A nanobody against PqqD, swap by swap

The surface our binder covers has two parts: a stretch of strand with backbone available for hydrogen bonding, and beside it a helical face where hydrophobic side chains lie among charged ones. It belongs to coenzyme PQQ synthesis protein D, or PqqD, from Actinomycetes.

Here is the target: MILALADGVSFRQTNTGLVMLFNRVSGIMYELNETAAEIAKIVADGATRLDELVDRMCVAFDGDSALIGEDTRRFVSDFIKLGIVTAREGED

And here is the starting nanobody: EVKLVESGGGLVQPGGSLRLSCAASGSILIFWAIGWYRQTPGKQRDLVADILPNGILRYGDSVKGRFTISRDNTKNTVYLQMNSLKPEDTAVYYCYGLDFDDREYWGQGTQVTVSS

Predicted starting complex, target first:
């Protein structure tokens, strides 16, 4: 599964460090917590495999890798449902 | 069957503030999305704000920076703090929930009127 930001979605960060996504087609702003913000940052930098994203999240955050992985997959599922991330089948 | 009941609407002057409450008759954790839509006569209901899984918040473009959504899971209640109110915020505000089976739940609506 290869992930990218949907067309029309932009990554934004305030001067206080709050991370947001803005969908200019729908006009909806998404205010992200720390975990969602890191996922969005990684995917915004370029098309990203889901397993690579999980690995990078485990590097970025302290804690149980299985729990971080589960949370990462849940956030990705939510982002896809919201239409702010697109997914296509990869080679894995 | 979970029911959603709004309160806190009313008449307020431009620049003023209001706080809406939406009380659920059961756990709000059944909802994938829970929050607020608003409607003016003759128009479609528009997203105002809602709360998504894992603490992601959505805001409509016209209310960003002025409205804040929050929840209290122990009271099964969702709040909408509305600041810097404008006449164009005048509408019926509906509490709205979408559960994990994509079933929709609507409150009865509460009128908010911003006028001198």
């Amino acid at each position: 599964m290869i992930l990218a930001l949907a067309d029309g979605v932009s990554f934004r960060q305030t001067n206080t460090g709050l991370v947001m996504l803005f969908n200019r087609v729908s006009g909806i702003m998404y205010e992200l917590n720390e975990t969602a913000a890191e996922i969005a940052k990684i995917v915004a930098d370029g098309a990203t495999r889901l397993d690579e994203l999980v690995d990078r999240m485990c590097v970025a955050f302290d804690g149980d890798s299985a729990l971080i992985g589960e949370d990462t997959r849940r956030f990705v599922s939510d982002f896809i449902k919201l239409g702010i991330v697109t997914a296509r089948e990869g080679e894995d | 069957e979970v029911k959603l009941v709004e309160s806190g609407g009313g008449l307020v002057q431009p620049g003023g503030s209001l706080r809406l409450s939406c009380a659920a008759s059961g756990s709000i954790l059944i909802f994938w999305a829970i929050g607020w839509y608003r409607q003016t006569p003759g128009k479609q209901r528009d997203l105002v704000a809602d709360i998504l899984p894992n603490g992601i918040l959505r805001y409509g473009d016209s209310v960003k920076g002025r409205f804040t959504i929050s929840r209290d899971n122990t009271k099964n209640t969702v709040y909408l703090q509305m600041n810097s109110l404008k006449p164009e915020d005048t509408a019926v505000y509906y509490c709205y929930g979408l559960d994990f089976d994509d079933r929709e739940y609507w409150g009865q609506g509460t009128q908010v009127t911003v006028s001198s």

Every structure we discuss is a computed model, and every effect on binding is predicted from those models, with nothing measured. Residues are numbered sequentially along each chain, without an antibody numbering scheme.

At the start, the binder's CDR2 runs alongside the target's strand and reaches over to the helices, where CDR1 and CDR3 also make contact. Each variant is built on the best design so far, which we call the template, and is compared with it.

1. We begin in CDR2 with leucine 52 to threonine, which, according to the structural model, decreases binding. The leucine rests against the target's Leu82. Threonine is shorter and more polar, but this variant cannot be placed reliably on the target, so the cause stays open.

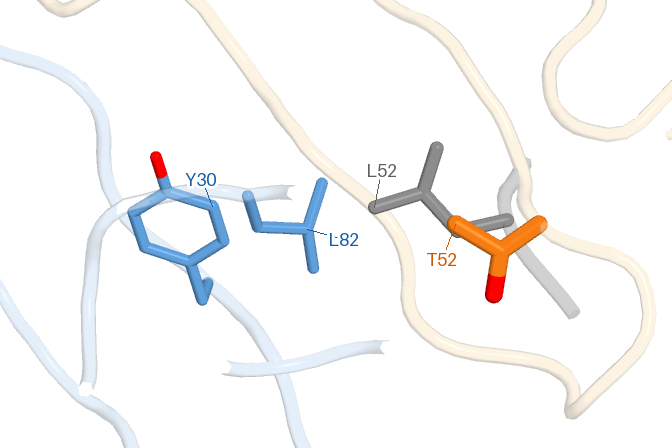
Leucine 52 to threonine, with the old side chain in gray, the new one in orange, and the target's Tyr30 and Leu82 in blue. Only one of the repeated predictions is pictured each time, with dashes for its possible hydrogen bonds; some don't hold up in repeat predictions, and the text doesn't count them.

2. With leucine 52 to isoleucine and isoleucine 56 to proline, both in CDR2, the complex is likely looser than with the template. The binder's Ile56 normally sits among the target's Leu32, Ala36, Phe75 and Phe79. The new arrangement is uncertain; proline may fit that hydrophobic pocket poorly, though the swap at 52 could contribute.

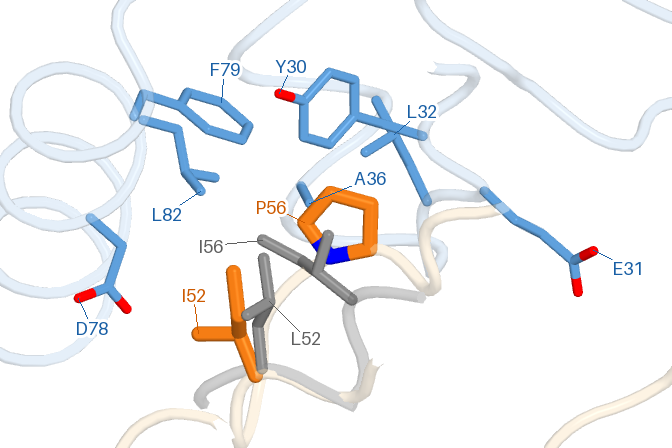
Leucine 52 to isoleucine and isoleucine 56 to proline, laid onto the template's pose near the target's Leu32, Phe79 and Leu82.

3. Pairing isoleucine 56 to proline with tyrosine 59 to valine appears to impair binding. In the template, Tyr59 of CDR2 lies against the target's Met29, and their backbones share a hydrogen bond. No dependable structure emerges, so the trouble could be at the pocket, the strand or both.

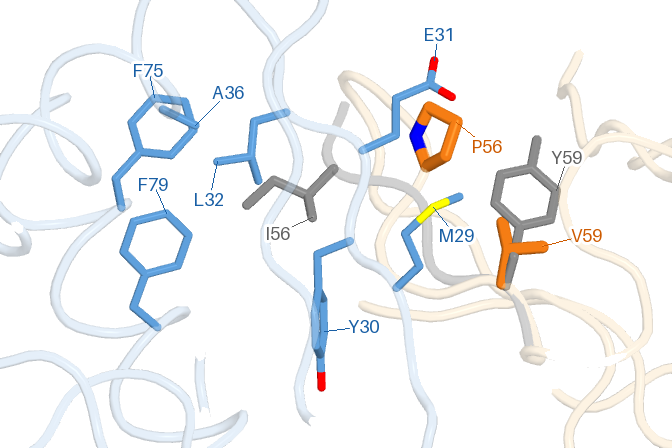
Isoleucine 56 to proline and tyrosine 59 to valine, overlaid on the template's pose by the target's Met29, Leu32 and Phe75.

4. The model has isoleucine 56 to glycine, together with leucine 57 to phenylalanine, decreasing binding. The binder's Leu57 lies along the target's Glu31, bonded backbone to backbone. The new contacts are unresolved, but glycine has no side chain to put in the pocket, which is one plausible cost.

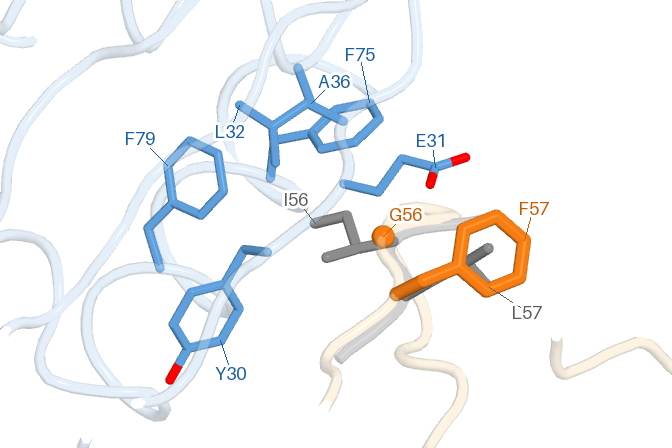
Isoleucine 56 to glycine and leucine 57 to phenylalanine, set on the template's pose beside the target's Glu31, Leu32 and Phe79.

5. The complex bearing glycine 55 to aspartate in CDR2 and aspartate 102 to threonine in CDR3 is likely looser. Gly55 only grazes the target's Glu31, while Asp102 forms a salt bridge with the target's Lys81. Neutral threonine cannot keep that bridge, though without a trustworthy structure we cannot apportion the loss.

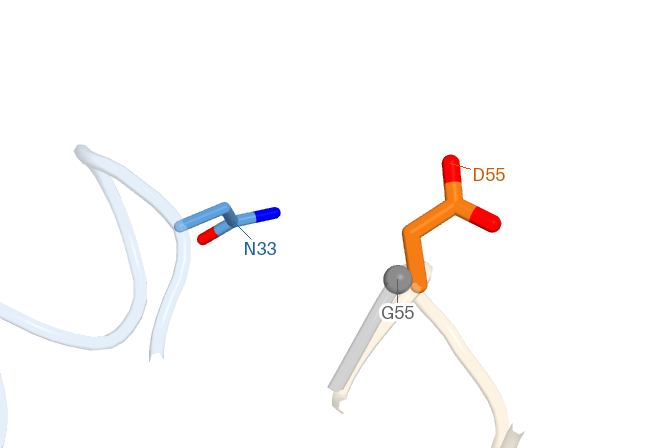
Glycine 55 to aspartate, with the target's Asn33.

6. Glycine 55 to aspartate on its own appears to impair binding. So this swap carries a cost even with the binder's Asp102 intact. Its placement is unclear, but the loop may need glycine's backbone freedom, and an acid near the target's Glu31 could add repulsion.

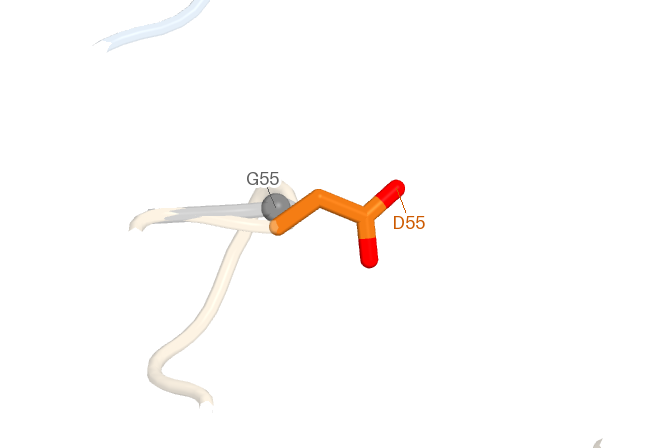
Glycine 55 to aspartate, laid onto the template's pose, with no target residue close enough to draw.

7. According to the model, leucine 52 to tyrosine with asparagine 54 to glutamate decreases binding. Asn54, in CDR2, touches the target's Phe75 and makes hydrogen bonds to its Asn33 and Asp78. The variant finds no convincing fit; glutamate might repel Asp78, or the tyrosine ring might crowd the target's Leu82.

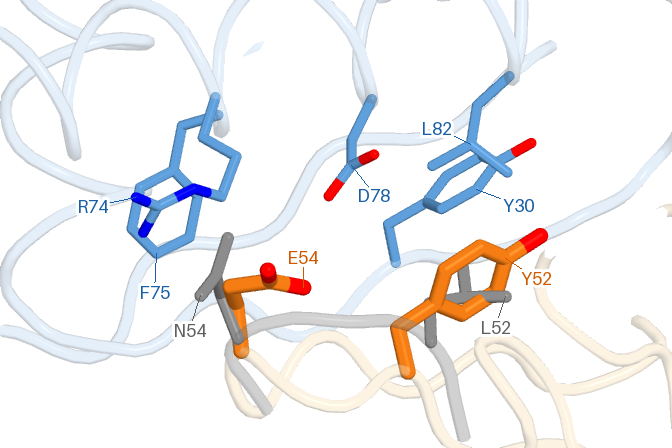
Leucine 52 to tyrosine and asparagine 54 to glutamate, with the target's Phe75, Asp78 and Leu82.

8. With proline 53 to arginine in CDR2 and leucine 98 to glutamate in CDR3, the complex is likely much tighter. Proline simply rests on the target's Asp78; arginine forms a salt bridge with it and lies against the target's Arg74, despite their like charges. Neither residue at 98 makes a steady contact here. Meanwhile, the binder's Trp32 loses its hydrogen bond to Asp78, and its Asp102 loses the bridge to Lys81. The contacts point toward the arginine, but the swaps are not separated, and both enter the template.

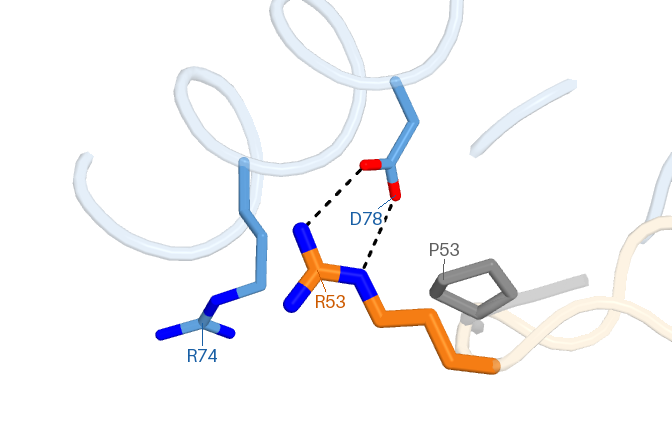
Proline 53 to arginine, with the target's Arg74 and Asp78.

9. Leucine 52 to phenylalanine plus arginine 58 to isoleucine appears to impair binding severely. The template's Arg58, in CDR2, stretches across the target's Ile28 and Tyr30. A short, branched replacement may lack that reach, and a ring at 52 may be too bulky, but the modelled geometry is too uncertain to tell.

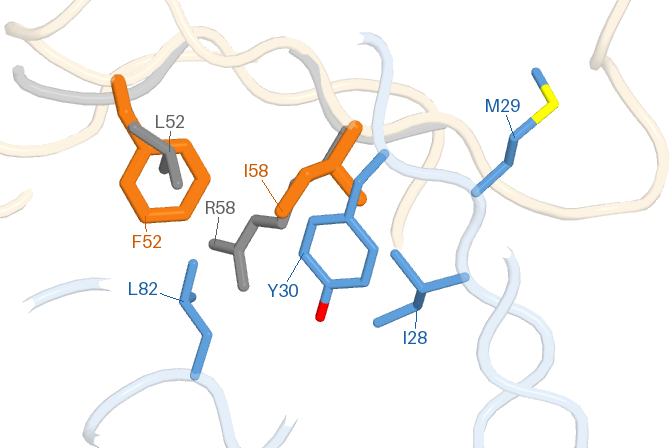
Leucine 52 to phenylalanine and arginine 58 to isoleucine, overlaid on the template's pose near the target's Ile28, Tyr30 and Leu82.

10. In the model, asparagine 54 to glycine increases binding. Glycine keeps the backbone hydrogen bond to the target's Asn33 and gives up the contacts with its Phe75 and Asp78. The binder's Arg53 now settles against Asp78, and its Asp102 regains the bridge to Lys81. Perhaps a smaller, more flexible neighbor lets the arginine seat better. We carry this swap forward.

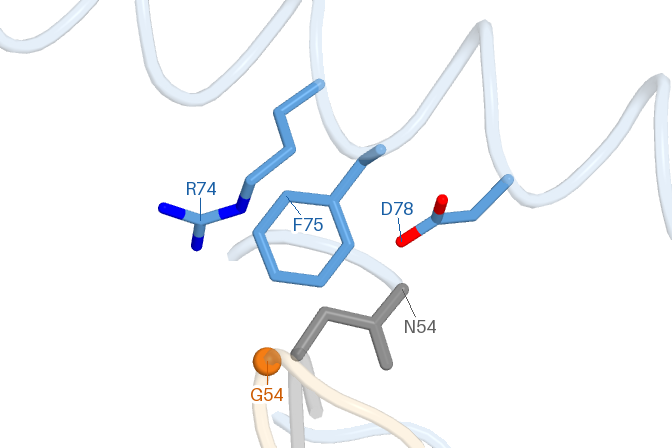
Asparagine 54 to glycine, with the target's Arg74, Phe75 and Asp78.

11. The complex with tryptophan 32 to phenylalanine in CDR1 and leucine 52 to threonine is likely tighter. The smaller ring keeps contact with the target's Lys81 and Leu82 and adds its Asp78, while threonine still reaches Leu82. The binder's Glu98 gains a salt bridge to Lys81, and its framework Asp61 loses a backbone bond to the target's Gly27. Threonine alone was unfavorable in the starting design, so either its surroundings matter or phenylalanine outweighs its cost. Both swaps join the template.

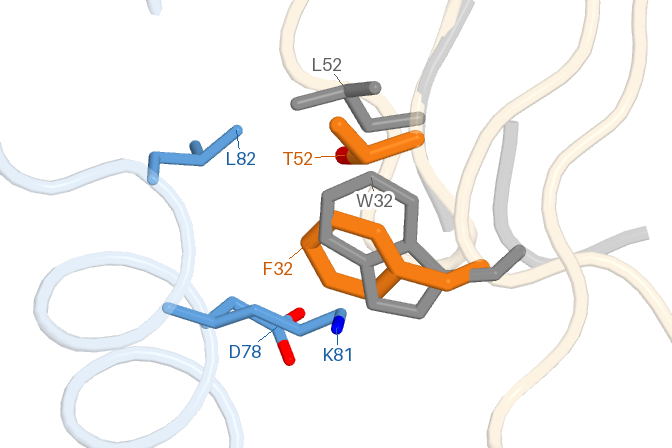
Tryptophan 32 to phenylalanine and leucine 52 to threonine, with the target's Asp78, Lys81 and Leu82.

12. Isoleucine 56 to glutamine appears to impair binding greatly. By now the isoleucine touches the target's Tyr30 and Leu82 as well as Leu32, Ala36, Phe75 and Phe79. We have no reliable view of the glutamine, but this lone swap suggests that a polar amide is a poor match for so oily a pocket.

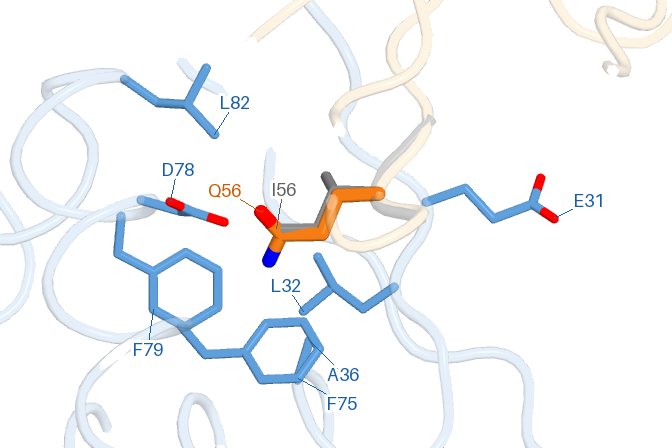
Isoleucine 56 to glutamine, set on the template's pose among the target's Leu32, Ala36, Phe75 and Phe79.

13. According to the model, arginine 53 to lysine with aspartate 102 to tryptophan sharply decreases binding. The original residues form salt bridges to the target's Asp78 and Lys81, respectively. Lysine keeps the charge but lacks arginine's flat, forked tip, and tryptophan trades charge for bulk. With the docking unresolved, either could be responsible.

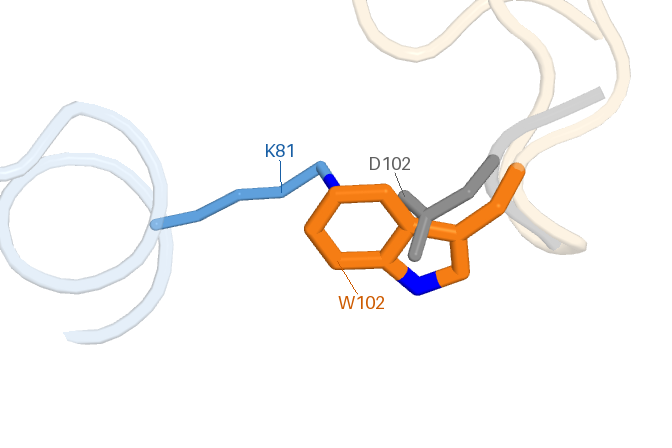
Aspartate 102 to tryptophan, laid onto the template's pose beside the target's Lys81.

14. With isoleucine 56 to tyrosine and leucine 57 to alanine, the complex is likely far looser. No clear arrangement emerges. Tyrosine may be too large or too polar for the pocket, and alanine offers little to lay against the target's Glu31.

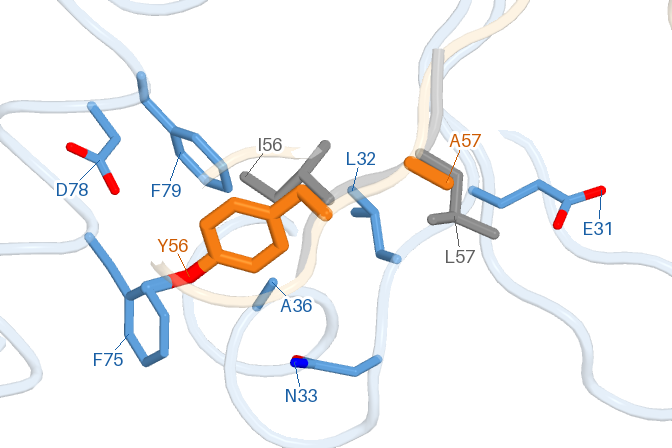
Isoleucine 56 to tyrosine and leucine 57 to alanine, with the target's Glu31, Leu32, Phe75 and Phe79.

15. Phenylalanine 32 to leucine together with arginine 58 to alanine appears to weaken binding substantially. Leucine holds on to the target's Asp78 and Lys81 but misses its Leu82. Alanine retains the target's Tyr30 and loses its Ile28 and Leu82. Thinner packing at both sites probably explains the drop.

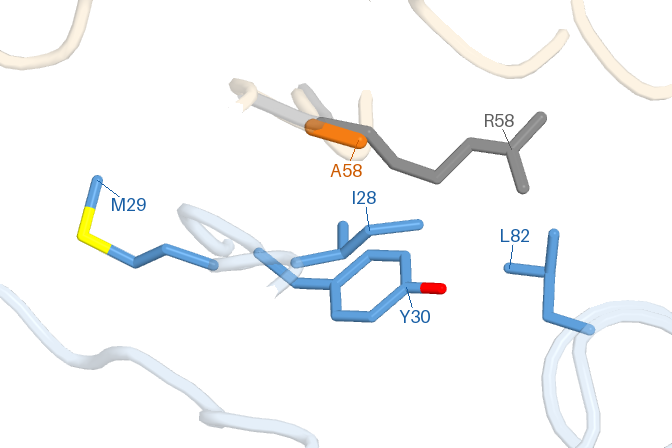
Arginine 58 to alanine, with the target's Ile28, Tyr30 and Leu82.

16. The model has leucine 57 to alanine plus tyrosine 59 to lysine greatly decreasing binding. Both positions keep their backbone bonds to the target's strand. Alanine stops packing against the target's Glu31, while lysine reaches that residue and forms a salt bridge. The new charge pair seemingly cannot make up for what the old side chains provide.

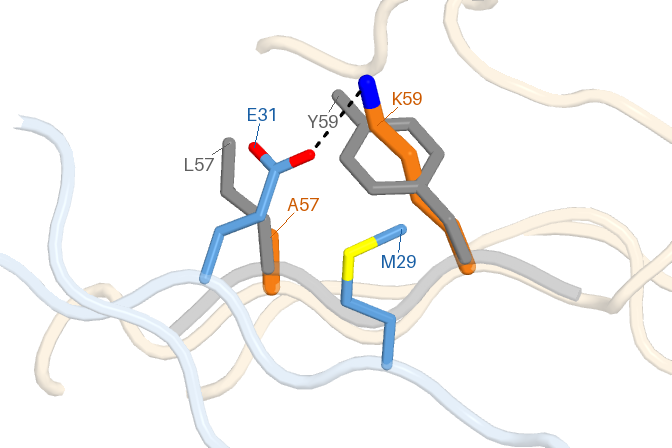
Leucine 57 to alanine and tyrosine 59 to lysine, with the target's Met29 and Glu31.

17. The complex bearing glycine 55 to leucine and tyrosine 59 to methionine is likely much looser. In the template, the glycine just brushes the target's Glu31 and Asn33, and the tyrosine holds its Met29 through the backbone. Those contacts explain little, and the variant's own cannot be assigned with confidence.

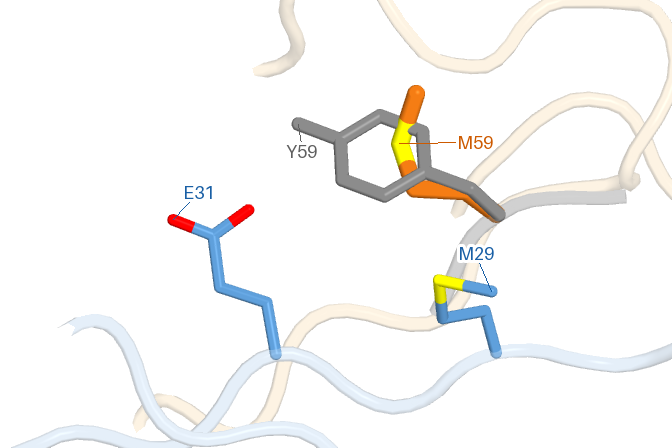
Tyrosine 59 to methionine, with the target's Met29 and Glu31.

18. Glycine 55 to asparagine appears to impair binding. Asparagine skims the target's Glu31 and Asn33 just as glycine does, and the binder's Asp61 even recovers its backbone bond to the target's Gly27. The contacts do not account for the loss; a loop shape that prefers glycine would fit every swap tried here.

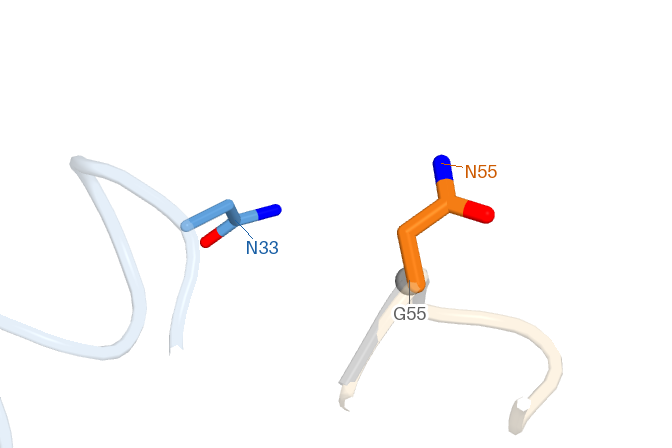
Glycine 55 to asparagine, with the target's Asn33.

19. According to the model, arginine 53 to serine with leucine 57 to glutamine decreases binding. Glutamine preserves both the backbone bond and the packing with the target's Glu31. Serine, however, loses arginine's hold on the target's Arg74 and Asp78, salt bridge included, making it the likelier, though unproven, cause.

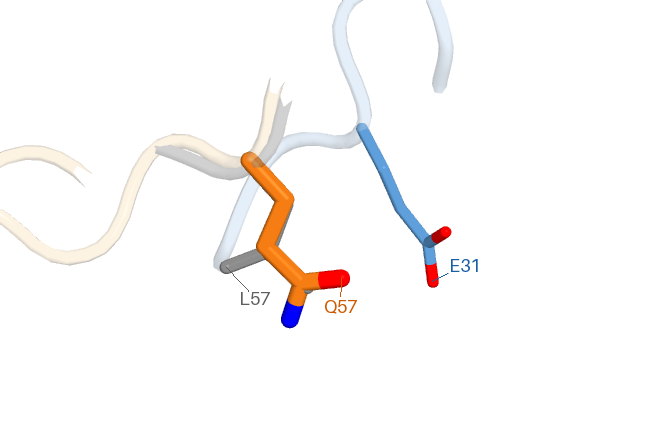
Leucine 57 to glutamine, with the target's Glu31.

The best design overall is variant 11, predicted to bind far better than the start, with a confidently modelled interface. It carries tryptophan 32 to phenylalanine, leucine 52 to threonine, proline 53 to arginine, asparagine 54 to glycine and leucine 98 to glutamate.

Here is its sequence: EVKLVESGGGLVQPGGSLRLSCAASGSILIFFAIGWYRQTPGKQRDLVADITRGGILRYGDSVKGRFTISRDNTKNTVYLQMNSLKPEDTAVYYCYGEDFDDREYWGQGTQVTVSS

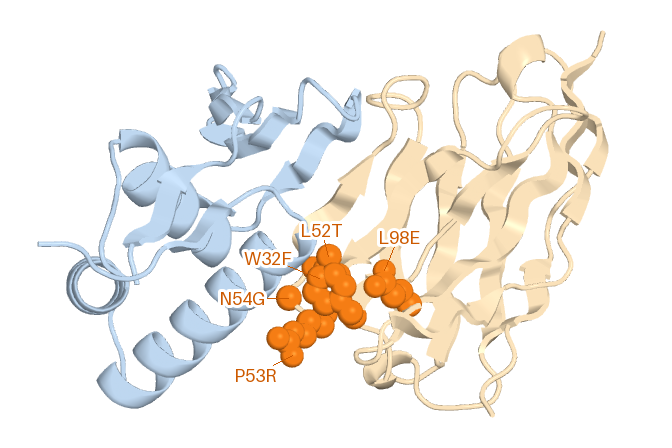
The whole final complex, with the target in pale blue, the binder in pale orange, and side chains that differ from the start as orange spheres.

So what does this target want? The predictions favor an interface carried by CDR2, with the binder's Ile56 filling the hydrophobic pocket and its Leu57 and Tyr59 pairing their backbones with the target's Glu31 and Met29. They favor a long side chain at binder position 58, here arginine, across the target's Ile28, Tyr30 and Leu82, and glycines at binder positions 54 and 55.

On the helical face, they favor complementary charges: the binder's Arg53 for the target's Asp78, and the binder's Glu98 and Asp102 for the target's Lys81. The binder's aromatic Phe32 and small Thr52 cover the target's Leu82, though their benefit is seen only as a pair.

They argue against a polar residue at binder position 56 or a side chain at 55 and, on the evidence of paired swaps, against reshaping 56 or trimming 53, 57 and 58. An added salt bridge is no guarantee of better predicted binding when packing is lost along the way.